# Designing a nanobody against a bacterial glutathione S-transferase

The target was a protein annotated as a glutathione S-transferase from Actinomycetes, possibly a single domain of it.

Target sequence: MTELLHLTEPGLWEAALAAGVYEGSTRGRTLAEEGFIHCSLPEQLEAVAALVYGDHPGPLVVLVIDTELVDVPIRYEAPAPGAPEYPHLYGPLPTSAVVEVRPWAAA

Starting nanobody (VHH, 117 residues): EVQLVESGGGLVQPGRSLTLSCAASGFTVSSYNMGWYRQAPGKQRELVAAIARGIIYYADSVKGRFTISRDNAKNSIYLQMNSLRPEDTALYYCAAQRGYSLEDLYWGQGTQVTVSS

Co-folded model of the target and the binder:
């Protein structure tokens, strides 16, 4: 099982459970607006959390995604040639592909 | 029409600082992946720093000395270069990429930075 992580707000996850799919992307942006869902490898998550949510006052959750349950394209893409690649989901994330939801605990 | 205009280059002594600016037109800098590249004489162009949603990247050779930033109100990106060294001498390019396809990569004309005593 290969895991991808997605950091999001609890309210967005709750809405996704009601709908059967998650269509967020990055903080304040949707799948439709970005064209993909921004995800992280486990070693990338802490830096992304600090950069994107460092000033966020409320709780966050980490969606643990089993790539074998994802039915949309997964591309590993860098923001520039020579930079590290990040996983992107090109389509809605079925809530059934999320195998764990963790509270985010910043250091 | 996508355009990128760099400015702020010059001749400086080692250890000093410069700030490079890149003014964009024809698109919004917040919607593109933006970067600074440099090319020294006889070398390949190399990525120095990049800024995208949720990602800031620095090359190892500049980490801790250079800072990339974005000002959405001025539709510009910046590169703050501190503790400059002679090996930082290069033509510095601003670049913009729509999405993650290399076919949509756009370049400015460059601004020269020369670090010498």
């Amino acid at each position: 099982m290969t895991e991808l992580l997605h950091l999001t707000e609890p309210g967005l996850w709750e809405a996704a459970l009601a709908a059967g799919v998650y269509e967020g992307s990055t903080r304040g942006r949707t799948l439709a607006e970005e064209g993909f869902i921004h995800c992280s490898l486990p070693e990338q998550l802490e830096a992304v959390a600090a950069l994107v949510y460092g000033d966020h006052p409320g709780p966050l959750v980490v969606l643990v995604i089993d790539t074998e349950l994802v039915d949309v394209p997964i591309r590993y893409e860098a923001p520039a040639p020579g930079a590290p690649e990040y996983p992107h989901l090109y389509g809605p994330l079925p809530t059934s592909a999320v195998v764990e939801v963790r509270p985010w605990a910043a250091a | 029409e996508v355009q990128l205009v760099e400015s702020g280059g010059g001749l400086v002594q080692p250890g000093r600082s410069l700030t490079l600016s890149c003014a964009a037109s024809g698109f919004t800098v917040s919607s593109y992946n933006m970067g600074w590249y440099r090319q020294a004489p006889g070398k390949q162009r190399e990525l120095v720093a990049a800024i995208a949603r949720g990602i800031i990247y620095y090359a190892d050779s500049v980490k801790g000395r250079f800072t990339i930033s974005r000002d959405n109100a001025k539709n510009s990106i910046y590169l703050q270069m501190n503790s400059l060294r002679p090996e930082d001498t290069a033509l510095y390019y601003c670049a913009a990429q729509r999405g993650y396809s290399l076919e949509d990569l756009y370049w400015g004309q460059g601004t020269q930075v020369t670090v010498s005593s």

Residues are numbered sequentially along each chain, without an antibody numbering scheme. The site centred on a target loop rich in proline and alanine, A78 to P84. Around it lay the target's strand residues E77, Y86 and H88, its loop residues F36 and H38, and a helix bearing L51 and V52.

Each candidate carried edits to the binder and was compared with the baseline, the best design up to that point. All structures and outcomes were computed, and none was checked by experiment.

## 1. G54->F + Q97->I

G54->F + Q97->I raised predicted affinity. In CDR2, G54 had only grazed the target's helix, whereas F54 rested against target H38. In CDR3, Q97 had skimmed the target loop, whereas I97 settled on its A80 and P81. Binder N33 also gained a hydrogen bond to the backbone of target P79.

Nonpolar side chains probably filled loosely occupied space, though neither edit could be credited alone. Both entered the baseline.

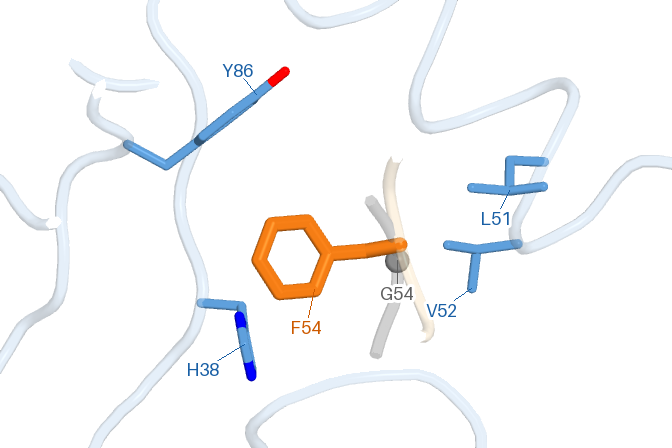
G54->F is shown with the old residue in gray, the new side chain in orange, and target H38, L51, V52 and Y86 in blue. These views use one predicted model apiece and draw its polar contacts as dashes; the text follows the consensus of the predictions, so the two can differ.

## 2. Y100->L + L102->I

The modelled affinity of Y100->L + L102->I sank below the baseline. In CDR3, Y100 had nestled among target F36, E77, A78, P79 and H88, but leucine found no lasting contact. I102 only brushed target P81, which L102 had pressed against. Leucine at 100 probably lacked the reach and flat face to span that pocket. The pair was dropped.

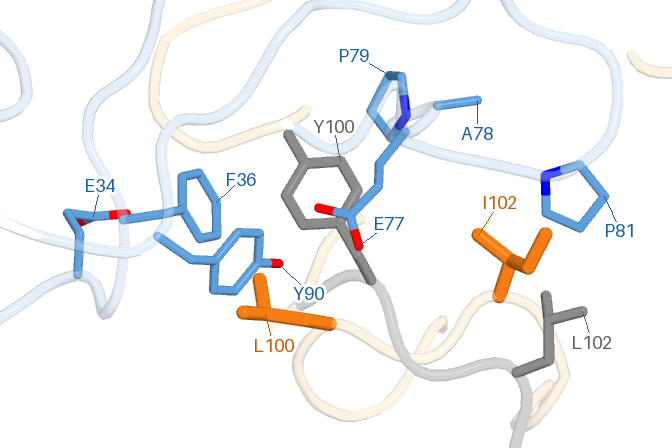
Y100->L + L102->I is shown near target F36, E77, A78, P79 and P81.

## 3. N33->D

With N33->D, predicted binding deteriorated sharply. In CDR1, N33 had touched target P79 and hydrogen-bonded to its backbone; with aspartate, the binder could not be placed reliably. A proline backbone offers only a hydrogen-bond acceptor, so replacing an amide donor with a negative charge plausibly turned attraction into repulsion. N33 stayed.

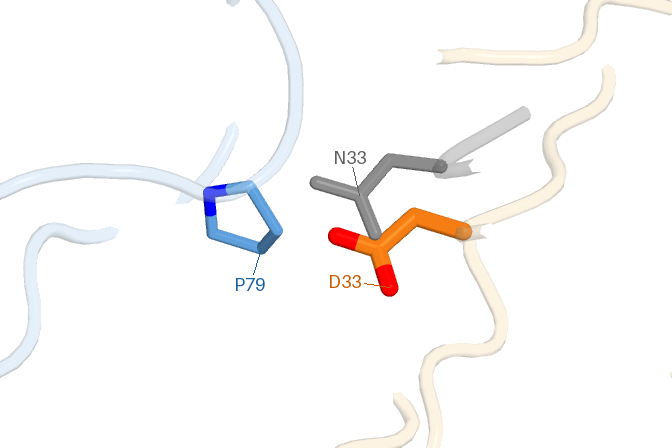
N33->D is shown beside target P79.

## 4. R53->G + Y57->L

R53->G + Y57->L gave a large loss of predicted affinity. In CDR2, R53 had lain against the similarly charged target R29, and Y57 had covered target A83 and P84. No dependable complex emerged. Losing the aromatic cover or loosening CDR2 with glycine might have been responsible, and neither edit was kept.

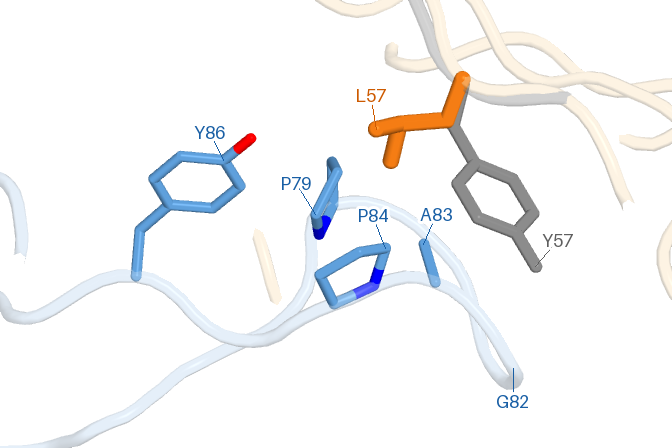
Y57->L is overlaid on the earlier pose, near target A83, P84 and Y86.

## 5. I97->V + L105->K

Were the binder to take on I97->V + L105->K, the expected result would be much weaker binding. In CDR3, I97 had contacted target A80 and P81, while L105 lay at the edge of that proline. The candidate had no trustworthy placement. Shortening one side chain and adding charge nearby may have suited this nonpolar patch poorly. The baseline stood.

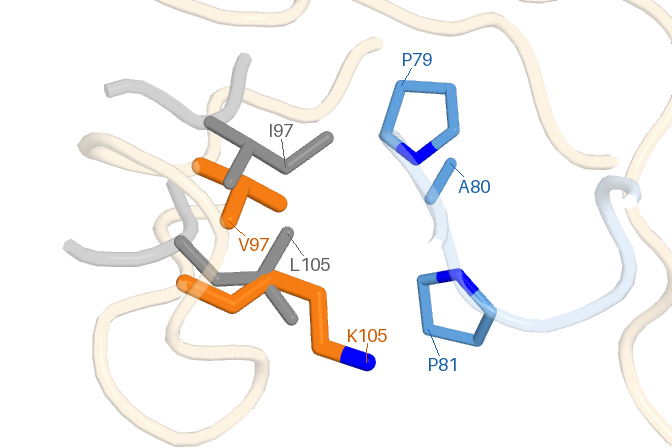
I97->V + L105->K is shown with target P79, A80 and P81.

## 6. Y100->M

In silico, Y100->M lowered affinity. Methionine left the tyrosine's pocket around target F36 and H88 and lay on target A80 and P81 instead. Binder L47, F54 and L105 picked up contacts, while binder I55 lost target P79. This single edit suggested that a flexible nonpolar chain could not replace the ring, and Y100 was retained.

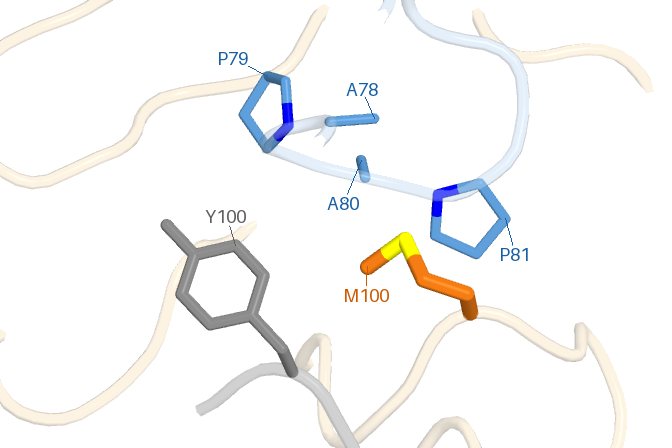
Y100->M is shown by target A78 to P81, with the old binder overlaid on the new pose.

## 7. N33->P + F54->Y

N33->P + F54->Y cut predicted affinity steeply. Binder N33 had bonded to target P79 and binder F54 had met target H38, but the new complex could not be modelled with confidence. Proline cannot donate that hydrogen bond and may have distorted CDR1, although the added hydroxyl at 54 could also have contributed. Both were discarded.

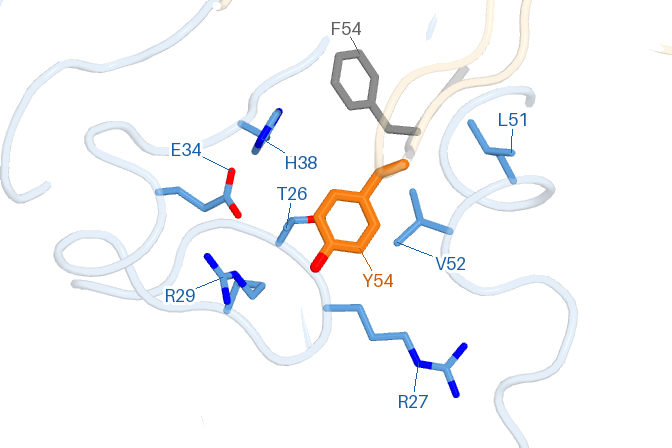
F54->Y is shown among target T26, E34, H38, L51 and V52.

## 8. I55->L + L102->Y

The computed affinity of I55->L + L102->Y rose above the baseline. In CDR2, L55 kept isoleucine's partners, target P79 and Y86. Where L102 had met only target P81, Y102 also reached target A80 and hydrogen-bonded to the backbone of target A78. Binder R53 gained hydrogen bonds to target T26 and the R27 backbone, and binder F54 reached target P79.

Tyrosine plausibly suited a loop offering both nonpolar surface and exposed backbone, but its effect was not isolated. Both edits were carried forward.

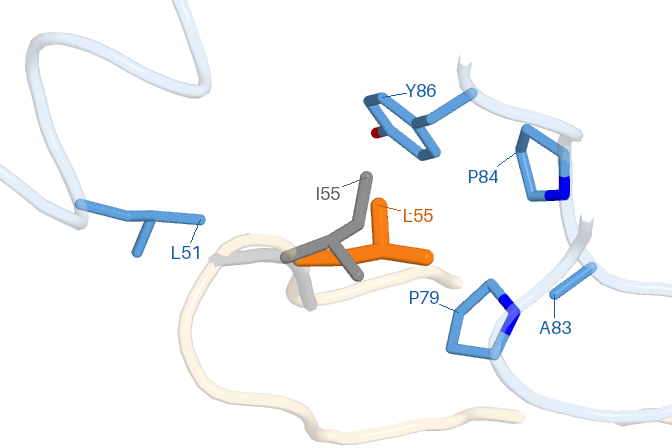
I55->L is shown with target L51, P79 and Y86.

## 9. Y57->R + Y100->F

Y57->R + Y100->F brought a large predicted loss of affinity. Y57 had rested on target P84, and Y100 had filled the pocket by target F36 and H88. With no reliable new arrangement to inspect, the cause could have been the charge at 57, the missing hydroxyl at 100, or both. The tyrosines stayed.

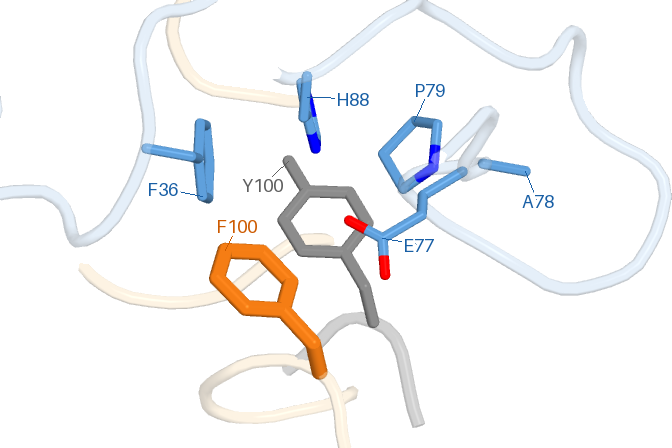
Y100->F is overlaid on the earlier pose, among target F36, E77, A78, P79 and H88.

## 10. L55->G

With L55->G, modelled binding fell far below the baseline. Leucine had leaned on target P79 and Y86, while glycine scarcely reached target L51 and Y86. Binder R53 also traded its hydrogen bonds for a salt bridge to target E34. Removing the side chain probably left a gap and made CDR2 more flexible, so L55 remained.

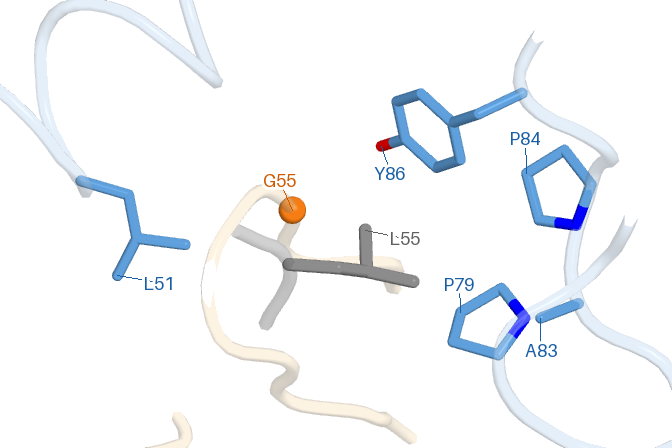
L55->G is shown near target L51, P79 and Y86.

## 11. L55->F + Y102->V

Taking on L55->F + Y102->V was predicted to weaken binding greatly. F55 still met target P79 and Y86, but V102 kept only target P81, giving up target A80 and the bond to the A78 backbone. Binder R53 lost its hydrogen bonds too. Valine's short reach was a plausible cause, though crowding by F55 could not be excluded. Neither was adopted.

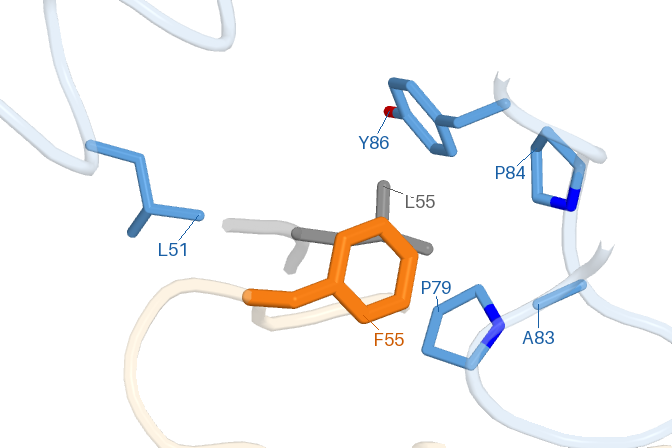
L55->F is shown beside target P79, P84 and Y86.

## 12. N33->F

In silico, N33->F left affinity about unchanged. Phenylalanine gave up the backbone hydrogen bond but spread across target P79, A80 and A83. Meanwhile, binder F54 lost target H38 and binder L55 lost target P79. The broader nonpolar contact apparently offset these losses, and the baseline kept N33.

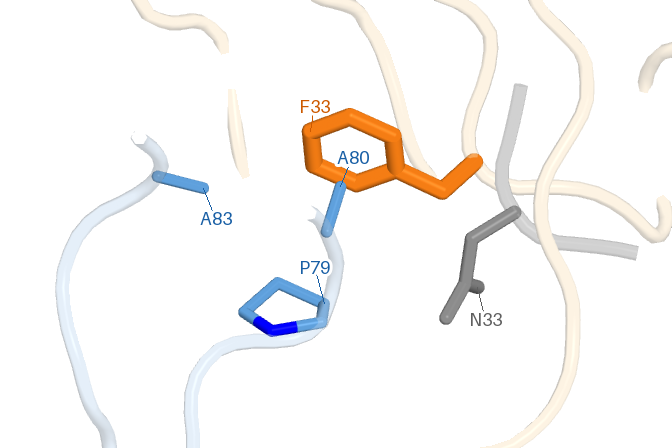
N33->F is shown with target P79, A80 and A83.

## 13. R98->E

R98->E lowered predicted affinity. Neither residue at this CDR3 position made a persistent target contact, so direct contacts did not explain the result. Binder R53 exchanged its hydrogen bonds for a salt bridge to target E34, hinting at an indirect shift. R98 was kept.

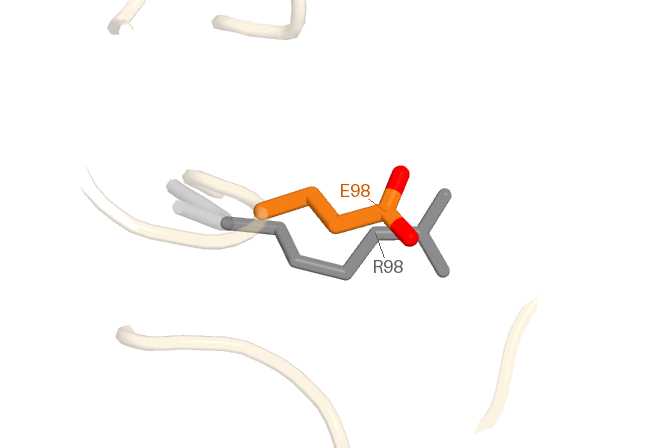
R98->E is shown with no target residue close enough to draw.

## 14. R53->S

The expected affinity of R53->S climbed above the baseline. Arginine had hydrogen-bonded to target T26 and the R27 backbone, but had also held its positive charge near target R29. Serine only skirted target L51 and V52, and binder L55 lost target P79.

Relief from repulsion, or from confining a long side chain, probably outweighed the lost bonds. Glycine had also removed this charge, but it is more flexible and had come with an edit at 57. S53 joined the baseline.

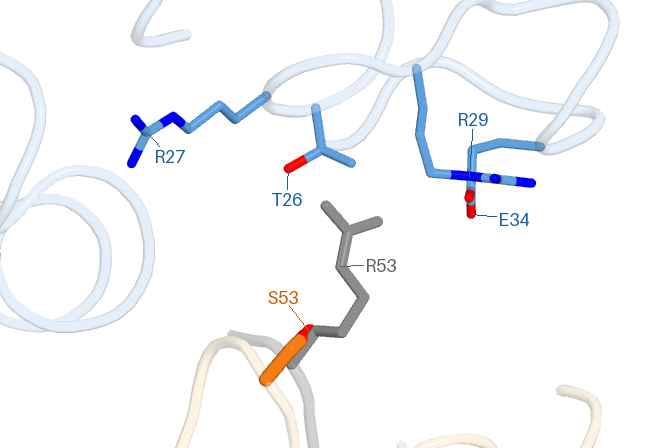
R53->S is shown near target T26, R27, R29 and E34.

## 15. L55->Y + I97->L

L55->Y + I97->L produced a large drop in computed affinity. Residue 55 moved from target Y86 to target L51 and H38, hydrogen-bonding to the histidine, while residue 97 shifted from target A80 to P79. Binder N33 lost its backbone bond, and binder F54 left target P79 and Y86. The new shapes seemed to disturb the grip on the loop, and both were dropped.

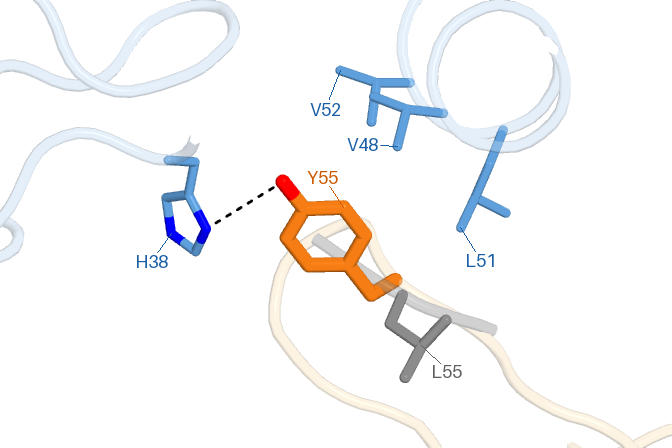
L55->Y is shown by target H38, V48, L51 and V52, with the old binder overlaid on the new pose.

## 16. Y57->H + I97->A

With Y57->H + I97->A, predicted binding worsened severely. H57 retained target P84 and added A83, but A97 lost isoleucine's hold on target A80. Binder N33 and framework Y37 lost their hydrogen bonds to the target backbone at P79 and P81, respectively. Bulk at 97 may have helped align the loop with these neighbours, although the edits were not separated. The baseline was unchanged.

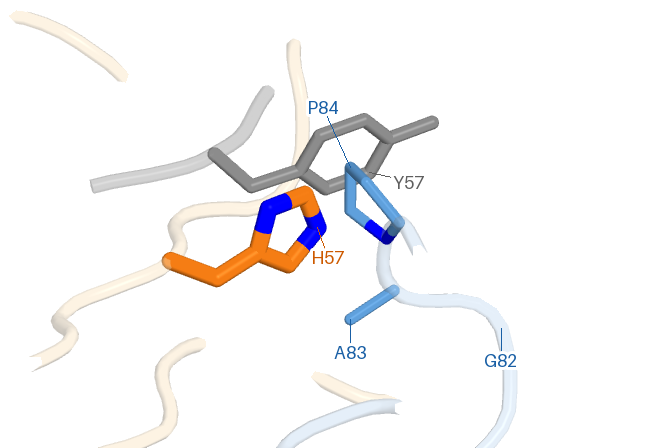
Y57->H is shown with target G82, A83 and P84.

## 17. Y57->P + I97->W

Adopting Y57->P + I97->W was expected to cause a large loss of binding. P57 no longer held target P84. W97 kept target A80, added P81 and hydrogen-bonded to the P79 backbone, but binder N33 and F54 both lost that proline. P57 may have bent CDR2, or tryptophan may have displaced its neighbours. Neither was retained.

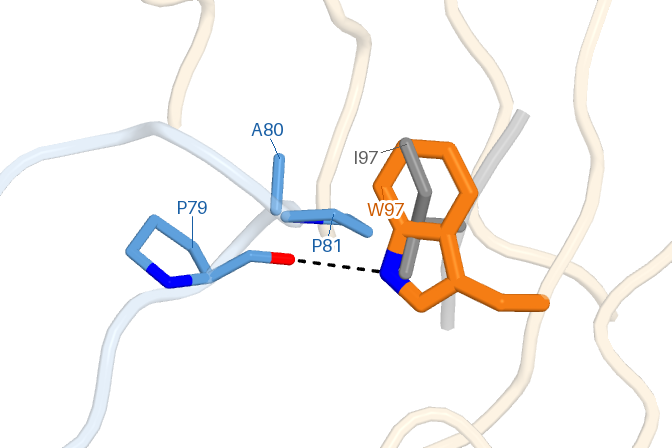
I97->W is shown beside target P79, A80 and P81.

## 18. F54->S + I97->A

In silico, F54->S + I97->A lowered affinity greatly. F54 had touched target H38, P79 and Y86, whereas serine hydrogen-bonded to target T26. A97 again fell out of contact, and binder N33 and Y37 again lost their backbone bonds. The new polar contact apparently could not replace the lost nonpolar bulk, and the pair was set aside.

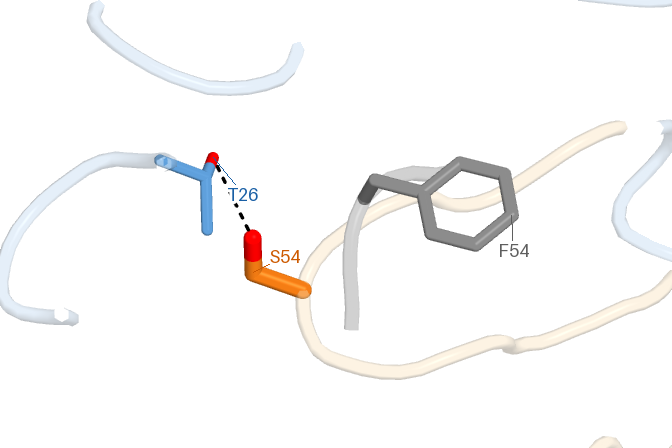
F54->S is shown by target T26, with the old binder overlaid on the new pose.

## The final design

Candidate 14 was the best overall, carrying G54->F + Q97->I + I55->L + L102->Y + R53->S. Its predicted binding was far better than the starting design's, and its interface was modelled with moderate confidence.

Final sequence: EVQLVESGGGLVQPGRSLTLSCAASGFTVSSYNMGWYRQAPGKQRELVAAIASFLIYYADSVKGRFTISRDNAKNSIYLQMNSLRPEDTALYYCAAIRGYSYEDLYWGQGTQVTVSS

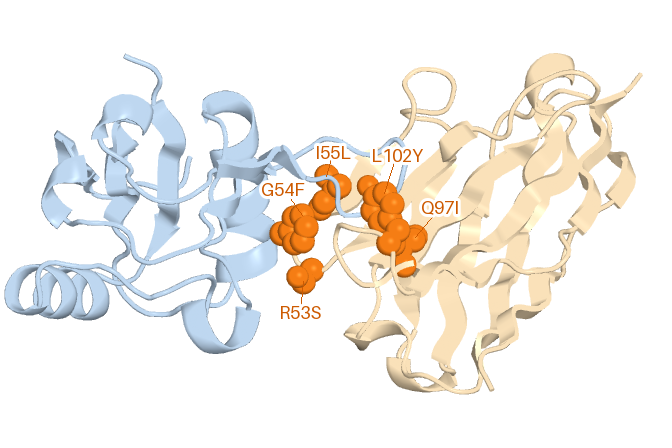
The whole final complex is shown with the target in pale blue, the binder in pale orange and the side chains changed from the start as orange spheres.

## What this target wanted

The predictions favored a binder that surrounded the target's A78 to P84 loop with nonpolar side chains and hydrogen-bonded to its backbone, here through binder N33, Y37 and Y102. In CDR3, they favored tyrosine at 100 for the pocket by target F36 and H88, tyrosine at 102, and isoleucine at 97. In CDR2, they favored phenylalanine at 54, leucine at 55 and tyrosine at 57, with a small, neutral serine at 53. Position 33 accepted asparagine or phenylalanine. Binder L47 and I56 also made contact but were never varied, and the preferences at 54, 57, 97 and 102 rested on paired edits only.

The predictions disfavored aspartate at binder position 33, arginine at 53, glycine at 55, glutamate at 98 and a nonaromatic residue at 100. They also disfavored gaining a new hydrogen bond at the expense of the close nonpolar fit around the target loop.